User: The target is an exonuclease domain-containing protein from Alphaproteobacteria.

Target sequence: MTWQKVWVTDVEGNGATPPEIVEIALLELIDLRPTGRAFHWLVKPELPIAAAVTKIHGLSDDDVADAPSIDDIAEDVVTWTDGSVIVGHNVRVELDVIGRSISGWQPSAAIDTLKLARSLRPGLSSYSLENLGAALNLTAEAERQTGLKHHSAQFDVALTALLFTALLEPLDRDARDLRARDADILFRSQESFL

Starting nanobody, numbered sequentially: QVQLVESGGGLVQAGDSLTLSCAASGRTFSIKAMGWFRQHPGKEREFVASITSSGGRTYYADSVKGRFTISRDDVKNMVYLQMNSLKPEDTAVYYCAAIRVSGFTSWPNSYDYWGQGTQVTVSS

Computed backbone of the complex, before any changes:
């Protein structure tokens, strides 16, 4: 099975329980290469953005005051990613937040770059996206690709895409398929199928 | 079909202001955002600014933030780029672009329609 086209996906939340989306970024890869197609939305949540979360991703209520609601953008997000393979770093977060926020949204697979990195580059002290970017020398390229310092979800999808490619590109096609399948959290029993 | 035509480029001095215009024609109802890119000699196109059709949300590259302002006139199907405090580093061909997706993007290949470009030259 091939992963010919994937959407690298990242979301930022408002810090509520459960969290609401305030930012979504998408980046298309075909055969491990960016097509140059990428999309980003700011989203106005129903509940305010917590100050502690603003310190993390830099978005405040003022930044999203004029942004569309999740319902306003849902059709576009579904158009690009429903039924598709998505890729993310700790991608359970994206599955849970987007799946809760957009009714009927279901990717066909969700490949976790955290699981890929643990499998293909064992022995690192940290598998955070930031640490993997530094360890594999990907951060500067993600900065050049995005050109925007204040959009953290846009940076994170670019860095996740570079990580995904760096991990899989050295492998032959059969090995890529096997490792991608092993990191697919919708296929594996991580959803607690007993 | 959508056609985009830029105008307003030219030669100016450092510190001057200049307004670029982009006229959209054809089946413009499908456009969800418009933006400006620029290309320095020997380099790839880089994002400058964008504005969405719904809500008028604007985005700017860090290198122009605070100096450039994007705006639109929906009646005329026009998008403008007001460029203040121009620097020699702003010398480039400026391209207008349009996209059929509601999201913001700084990635040029996401844009469906492109103008022919207008030269801006800023002398010191």
């Amino acid at each position: 099975m091939t992963w010919q086209k994937v959407w690298v996906t990242d979301v930022e939340g408002n810090g509520a329980t459960p969290p609401e989306i305030v930012e979504i970024a998408l980046l298309e890869l075909i055969d491990l290469r960016p097509t140059g197609r990428a999309f980003h939305w700011l989203v106005k949540p129903e509940l305010p953005i917590a100050a502690a979360v603003t310190k993390i991703h830099g978005l405040s209520d003022d930044d999203v005051a004029d942004a569309p609601s999740i319902d306003d953008i849902a059709e576009d997000v579904v158009t690009w990613t429903d039924g598709s393979v998505i890729v993310g770093h700790n991608v359970r977060v994206e599955l849970d937040v987007i799946g809760r926020s957009i009714s009927g949204w279901q990717p066909s697979a969700a490949i976790d770059t955290l699981k890929l990195a643990r499998s293909l580059r064992p022995g690192l002290s940290s598998y955070s996206l930031e640490n993997l970017g530094a360890a594999l020398n990907l951060t500067a390229e993600a900065e050049r690709q995005t050109g925007l310092k204040h959009h953290s979800a846009q940076f994170d999808v670019a860095l996740t895409a570079l990580l995904f490619t760096a991990l899989l590109e050295p492998l032959d096609r059969d090995a890529r398929d096997l490792r991608a399948r092993d990191a697919d959290i919708l296929f594996r029993s991580q959803e607690s199928f007993l | 079909q959508v056609q985009l035509v830029e105008s307003g480029g030219g030669l100016v001095q450092a510190g001057d202001s200049l307004t670029l215009s982009c006229a959209a024609s054809g089946r413009t109802f499908s456009i969800k955002a418009m933006g400006w890119f620029r290309q320095h000699p020997g380099k790839e196109r880089e994002f400058v600014a964008s504005i969405t059709s719904s809500g008028g949300r604007t985005y700017y590259a860090d290198s122009v933030k605070g100096r450039f302002t994007i705006s639109r006139d929906d009646v005329k199907n026009m998008v403008y780029l007001q460029m203040n405090s121009l620097k020699p580093e702003d010398t480039a061909v400026y391209y207008c672009a349009a996209i059929r997706v509601s999201g913001f993007t700084s990635w040029p290949n996401s844009y469906d329609y492109w103008g022919q470009g207008t030269q801006v030259t800023v002398s010191s």

Model: The structures and binding effects here, however plausible, are computed and not measured.

User: The first step pairs G103I and F104Y in the nanobody's CDR3, where neither original residue has reliably modelled contacts. Does it attach better?

Model: No, it is predicted to attach less well. Neither design has a dependable binding position, so contacts offer no explanation.

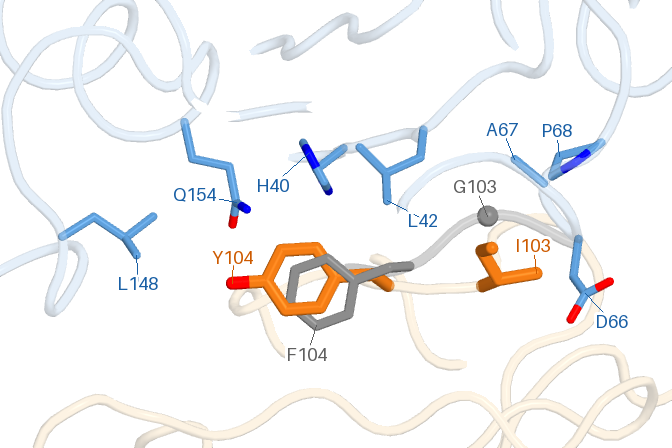
G103I and F104Y near target H40, L42 and P68, with the old binder overlaid on the new pose, old side chains gray, new ones orange and target residues blue. Only one of the repeated predictions is pictured each time, with dashes for its possible hydrogen bonds; the text goes by what most predictions agree on, which may be fewer bonds.

User: Is Y59D, at a CDR2 tyrosine with no established partner, an improvement?

Model: No, a predicted step backward. An aromatic ring gives way to a negative charge, but placement stays too uncertain to say why that hurts.

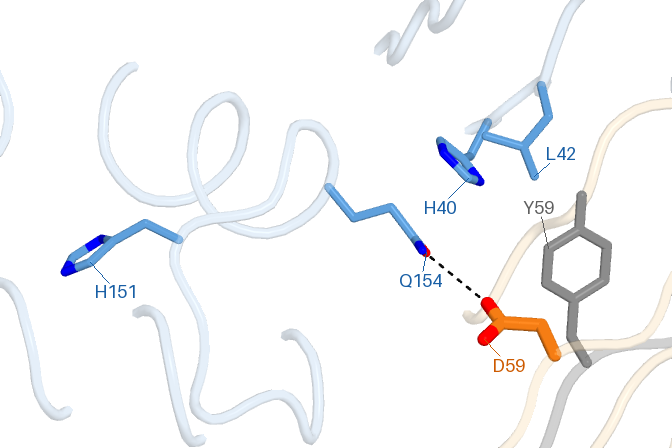
Y59D with target H40 and L42.

User: Does S102M in CDR3, where the serine's contacts are also unknown, weaken or strengthen the grip?

Model: It weakens the predicted grip. Methionine lacks serine's hydroxyl, though no trustworthy pose links that to the result.

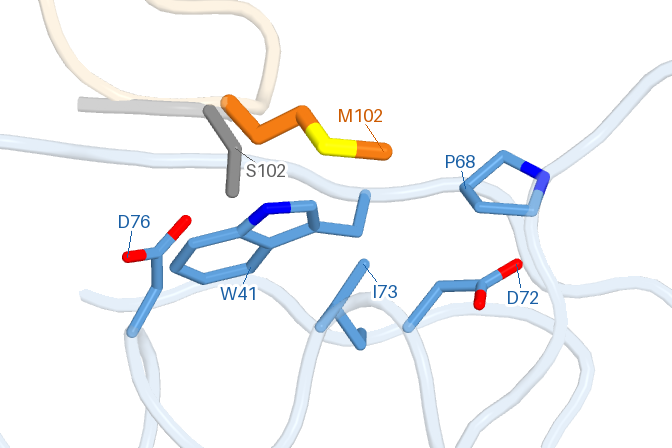
S102M with target W41, I73 and D76.

User: With F104's partners still unresolved, does F104Y alone help attachment?

Model: No, modelled attachment is poorer. Adding a hydroxyl to the ring leaves the docking unsettled.

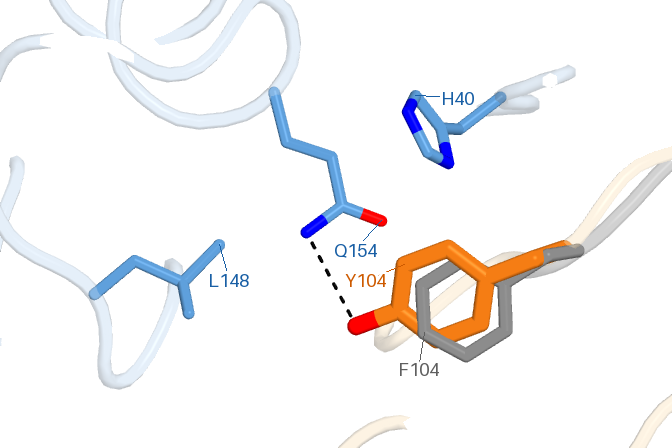
F104Y with target H40, L148 and Q154.

User: W107G replaces a CDR3 tryptophan with no definite contacts. Is it an improvement?

Model: No, a predicted setback, again without a reliable pose. Losing a broad packing surface or loosening the loop might be responsible.

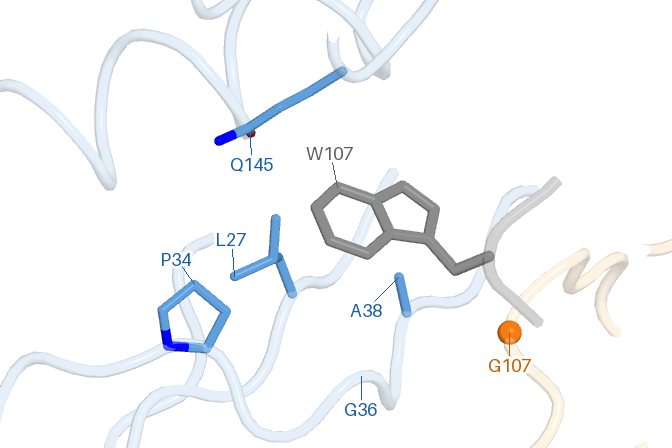
W107G with target L27, G36 and A38.

User: How does S110W, at another CDR3 serine with undetermined partners, affect the grip?

Model: The computed grip weakens. The much bulkier residue brings no dependable contacts, so the cause is unclear.

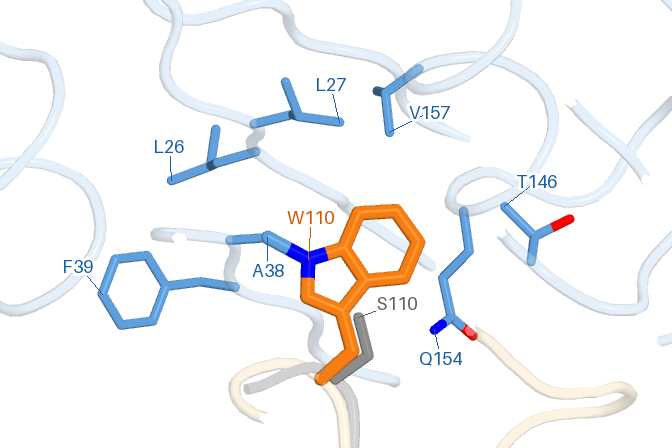
S110W near target A38 and F39, with the old binder overlaid on the new pose.

User: Does F104V, at that same unplaced phenylalanine, make the nanobody attach better?

Model: Yes, it is predicted to attach better and becomes the reference. A credible pose appears, with V104 forming a backbone-to-backbone hydrogen bond to target H40. A smaller side chain may let CDR3 settle against that strand more easily than either aromatic ring does.

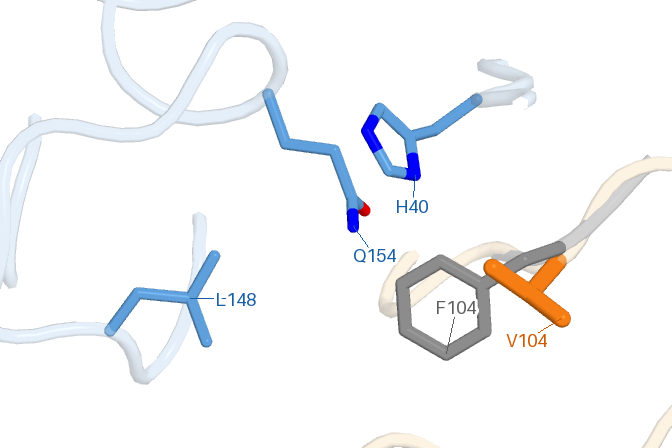
F104V with target H40, L148 and Q154.

User: S54 in CDR2 makes no lasting target contact. Does S54Y improve on this reference?

Model: No, it is a predicted step backward. The pose becomes uncertain, leaving no contacts to explain the loss.

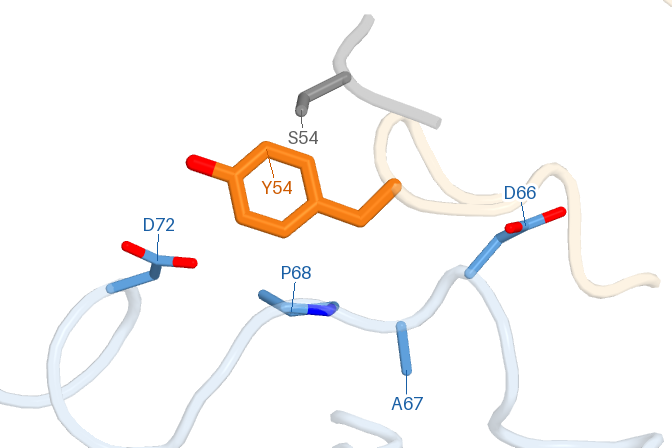
S54Y with target P68 and D72.

User: K32 in CDR1 grazes target D76, and G103 brushes target H40 and W41. What do K32I and G103D together do to the grip?

Model: They greatly weaken the predicted grip, and no reliable pose remains. Removing a positive charge and adding a negative one may be unfavorable near D76, but this step cannot separate the mutations.

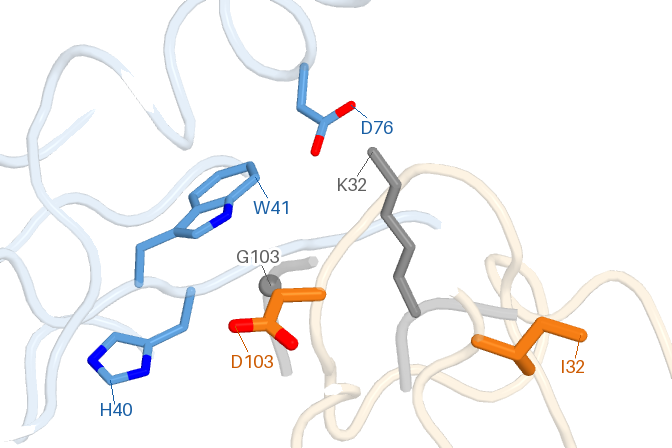
K32I and G103D near target H40, W41 and D76, overlaid on the reference pose.

User: Does G103M alone, at the glycine brushing target H40 and W41, improve attachment?

Model: No, predicted attachment is far poorer and the pose is unresolved. Methionine is uncharged, so the loop may need glycine's small size or backbone freedom.

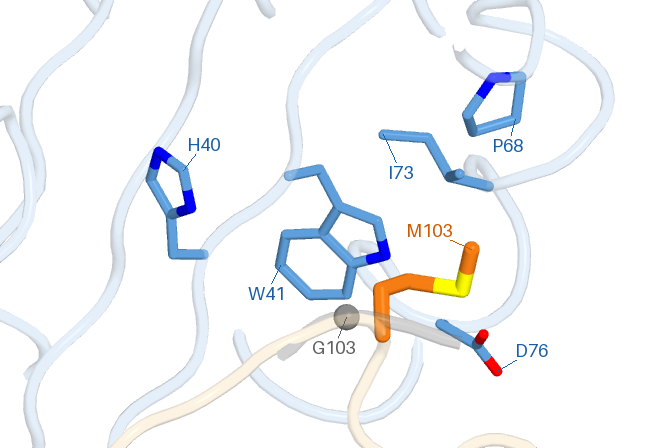
G103M near target H40, W41 and D76, overlaid on the reference pose.

User: S110 rests against target R37 and F39 and hydrogen-bonds to the backbone of target A38. Is S110D an improvement?

Model: No, a large predicted setback, with no dependable pose despite the nearby arginine. Aspartate cannot donate a hydrogen bond as serine's hydroxyl can. The earlier tryptophan result also fits a need for a small hydroxyl group.

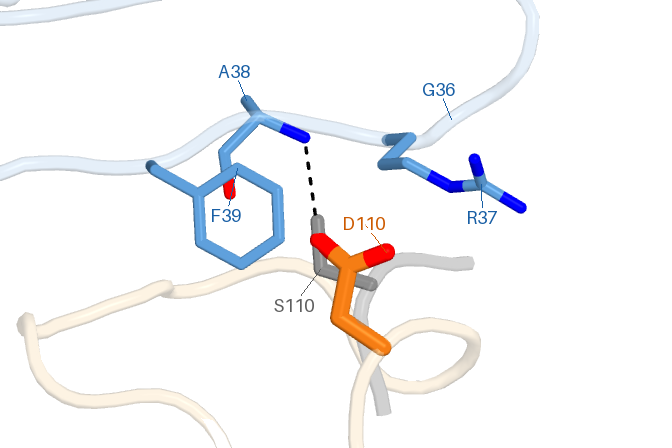
S110D with target R37, A38 and F39.

User: K32 grazes target D76, and V104 bonds to the target's H40 backbone. Do K32L and V104A together weaken or strengthen the grip?

Model: They strengthen the predicted grip, and both carry forward. A104 keeps the backbone bond and also packs against H40, while L32 has no persistent partner. Nanobody V101 loses packing with target D76 and W80, as does S110 with target R37. Alanine may fit the strand more snugly, but neither mutation can take the credit yet.

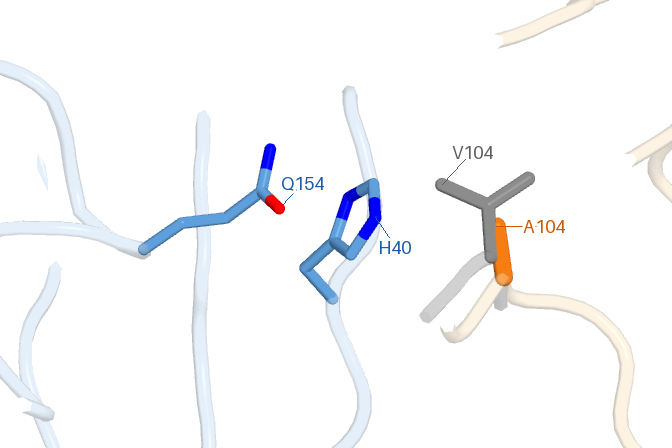
V104A with target H40 and Q154.

User: S54 still has no regular partner. Does the nanobody attach better with S54F?

Model: Yes, modelled attachment improves, making this the reference. F54 lies against target P68 and D72, although nanobody V101 stops packing on target W41. A ring against proline plausibly adds nonpolar contact. Tyrosine's earlier result may reflect its hydroxyl or the different residues then at 32 and 104.

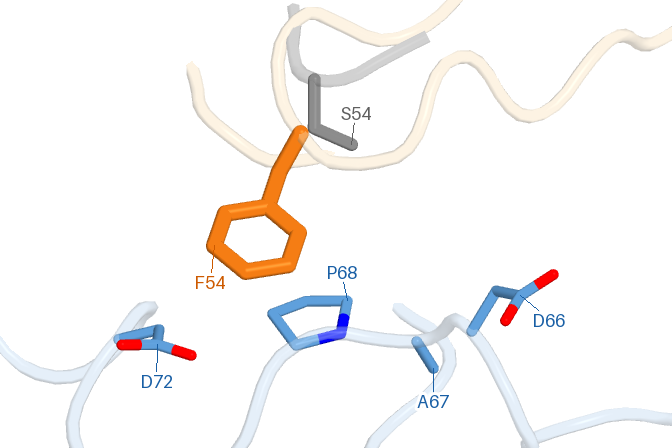
S54F with target P68 and D72.

User: A104 packs against target H40 and bonds to its backbone. Is A104F an improvement?

Model: No, a major predicted step backward. F104 keeps both interactions and nanobody I99 gains packing on target F39, but nanobody Y59 loses contact with H40. The ring may disturb its neighbors, consistent with smaller residues faring better here.

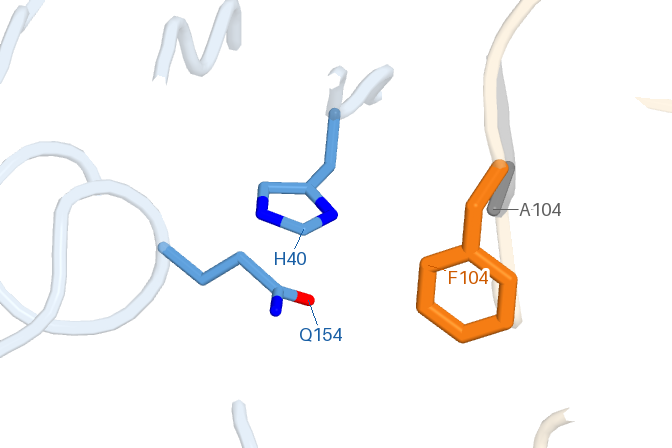
A104F with target H40 and Q154.

User: G103 now lightly touches target H40, W41 and D76. How does G103D alone affect the grip?

Model: The predicted grip weakens sharply, and placement becomes unreliable. Repulsion from D76 could contribute, but methionine's similar result points to a need for glycine itself.

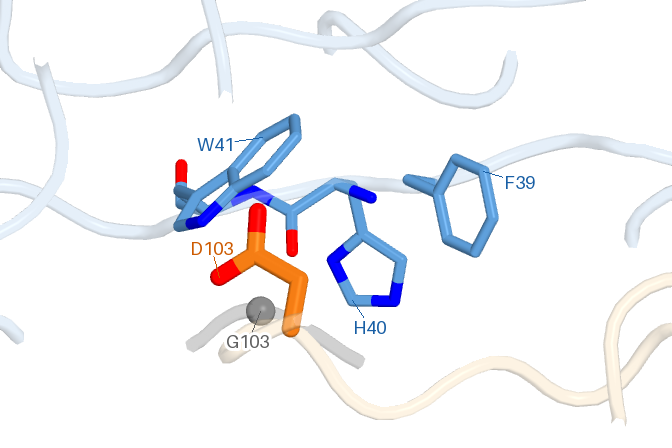
G103D near target F39, H40 and W41, overlaid on the reference pose.

User: S102 hydrogen-bonds to target W41 and D76, and its backbone also bonds to D76. Does S102Y give better attachment?

Model: No, predicted attachment is much worse. Y102 keeps the backbone bond and packs on target P68 and I73, but the side-chain bonds vanish. Nanobody F54 also loses target D72, and nanobody D112 loses its salt bridge to target R37. As methionine also fared worse, the site seems to need a short polar side chain.

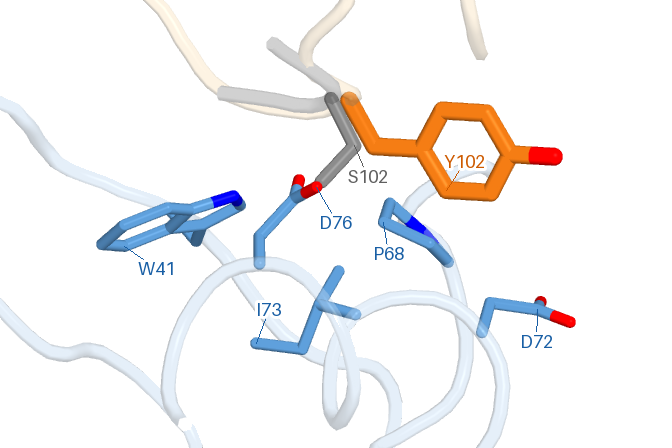
S102Y with target W41, P68, I73 and D76.

User: L32 makes no consistent target contact. Is going back with L32K an improvement?

Model: No, a large predicted setback. K32 finds no steady partner either. Nanobody W107 gains packing on target P34, while the salt bridge from D112 to target R37 disappears. Leucine therefore matters in this reference, perhaps by supporting the loops, though its direct contacts don't explain it.

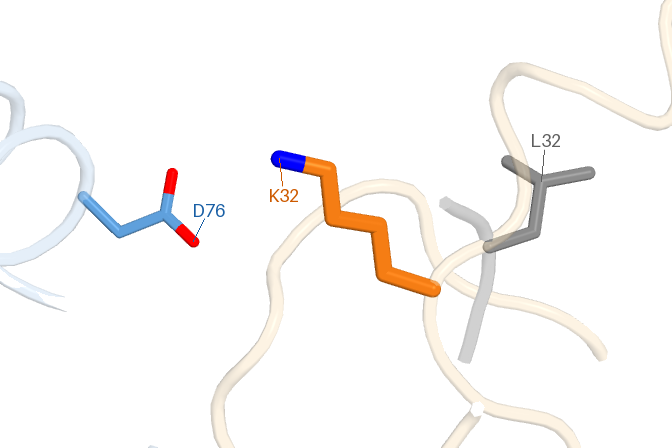
L32K with target D76.

User: S110 now hydrogen-bonds to the target backbone at G36 and A38 and rests on target F39. Does S110D weaken or strengthen this reference's grip?

Model: It greatly weakens the computed grip, again leaving no reliable pose. A carboxylate probably suits these backbone partners poorly.

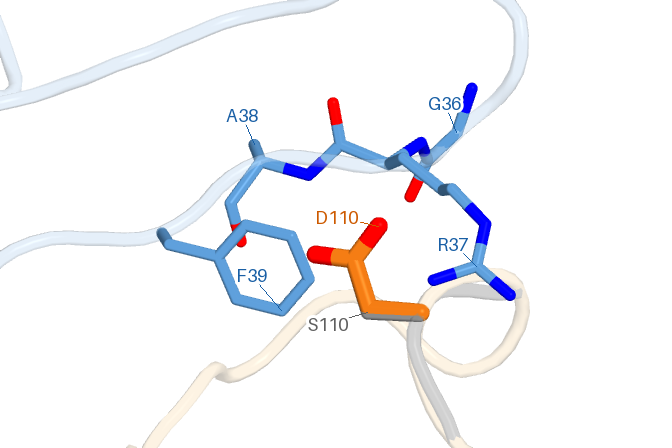
S110D near target G36, R37, A38 and F39, overlaid on the reference pose.

User: Which design comes out best overall?

Model: The nanobody carrying K32L, S54F and F104A. It is predicted to bind far better than the start, with moderate confidence in its interface.

Final sequence: QVQLVESGGGLVQAGDSLTLSCAASGRTFSILAMGWFRQHPGKEREFVASITSFGGRTYYADSVKGRFTISRDDVKNMVYLQMNSLKPEDTAVYYCAAIRVSGATSWPNSYDYWGQGTQVTVSS

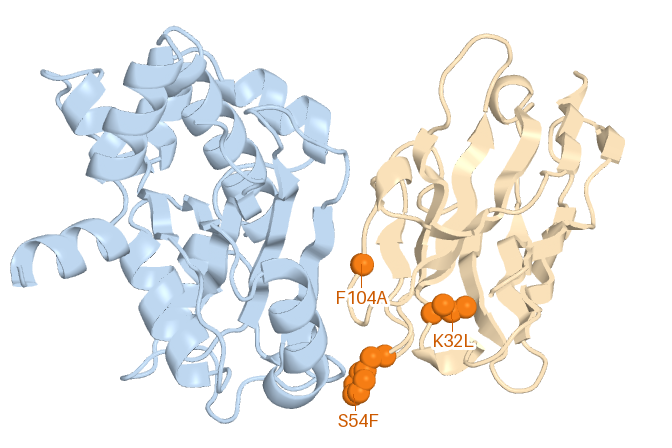
The final complex, with the target pale blue, the nanobody pale orange and side chains that differ from the start as orange spheres.

User: What does this target want from a binder?

Model: The predictions favor a CDR3 lying along the target's A38 to L42 strand and the loop before it, held largely by hydrogen bonds and small side chains. They favor glycine at nanobody position 103 and a small residue at 104, whose backbone bonds to target H40. Serine suits 102, bonding to target W41 and the helix residue D76, and also 110, bonding to the target backbone at G36 and A38.

Around these, nanobody W107 covers target L27, G36 and A38, and Y59 packs on target H40; shrinking either is disfavored in the starting design. Phenylalanine is favored at 54, against target P68 and D72, and leucine over lysine at 32. Nanobody D112 supplies a negative charge for target R37. Other modelled contacts, untested by mutation, join nanobody V101 and T105 to target F39, N109 to target G36, and R57 to target L42 and D63.

The predictions argue against bulky residues at 102, 103, 104 and 110, and against aspartate at 59, 103 and 110. They also disfavor trading serine's well-placed hydrogen bonds for extra packing.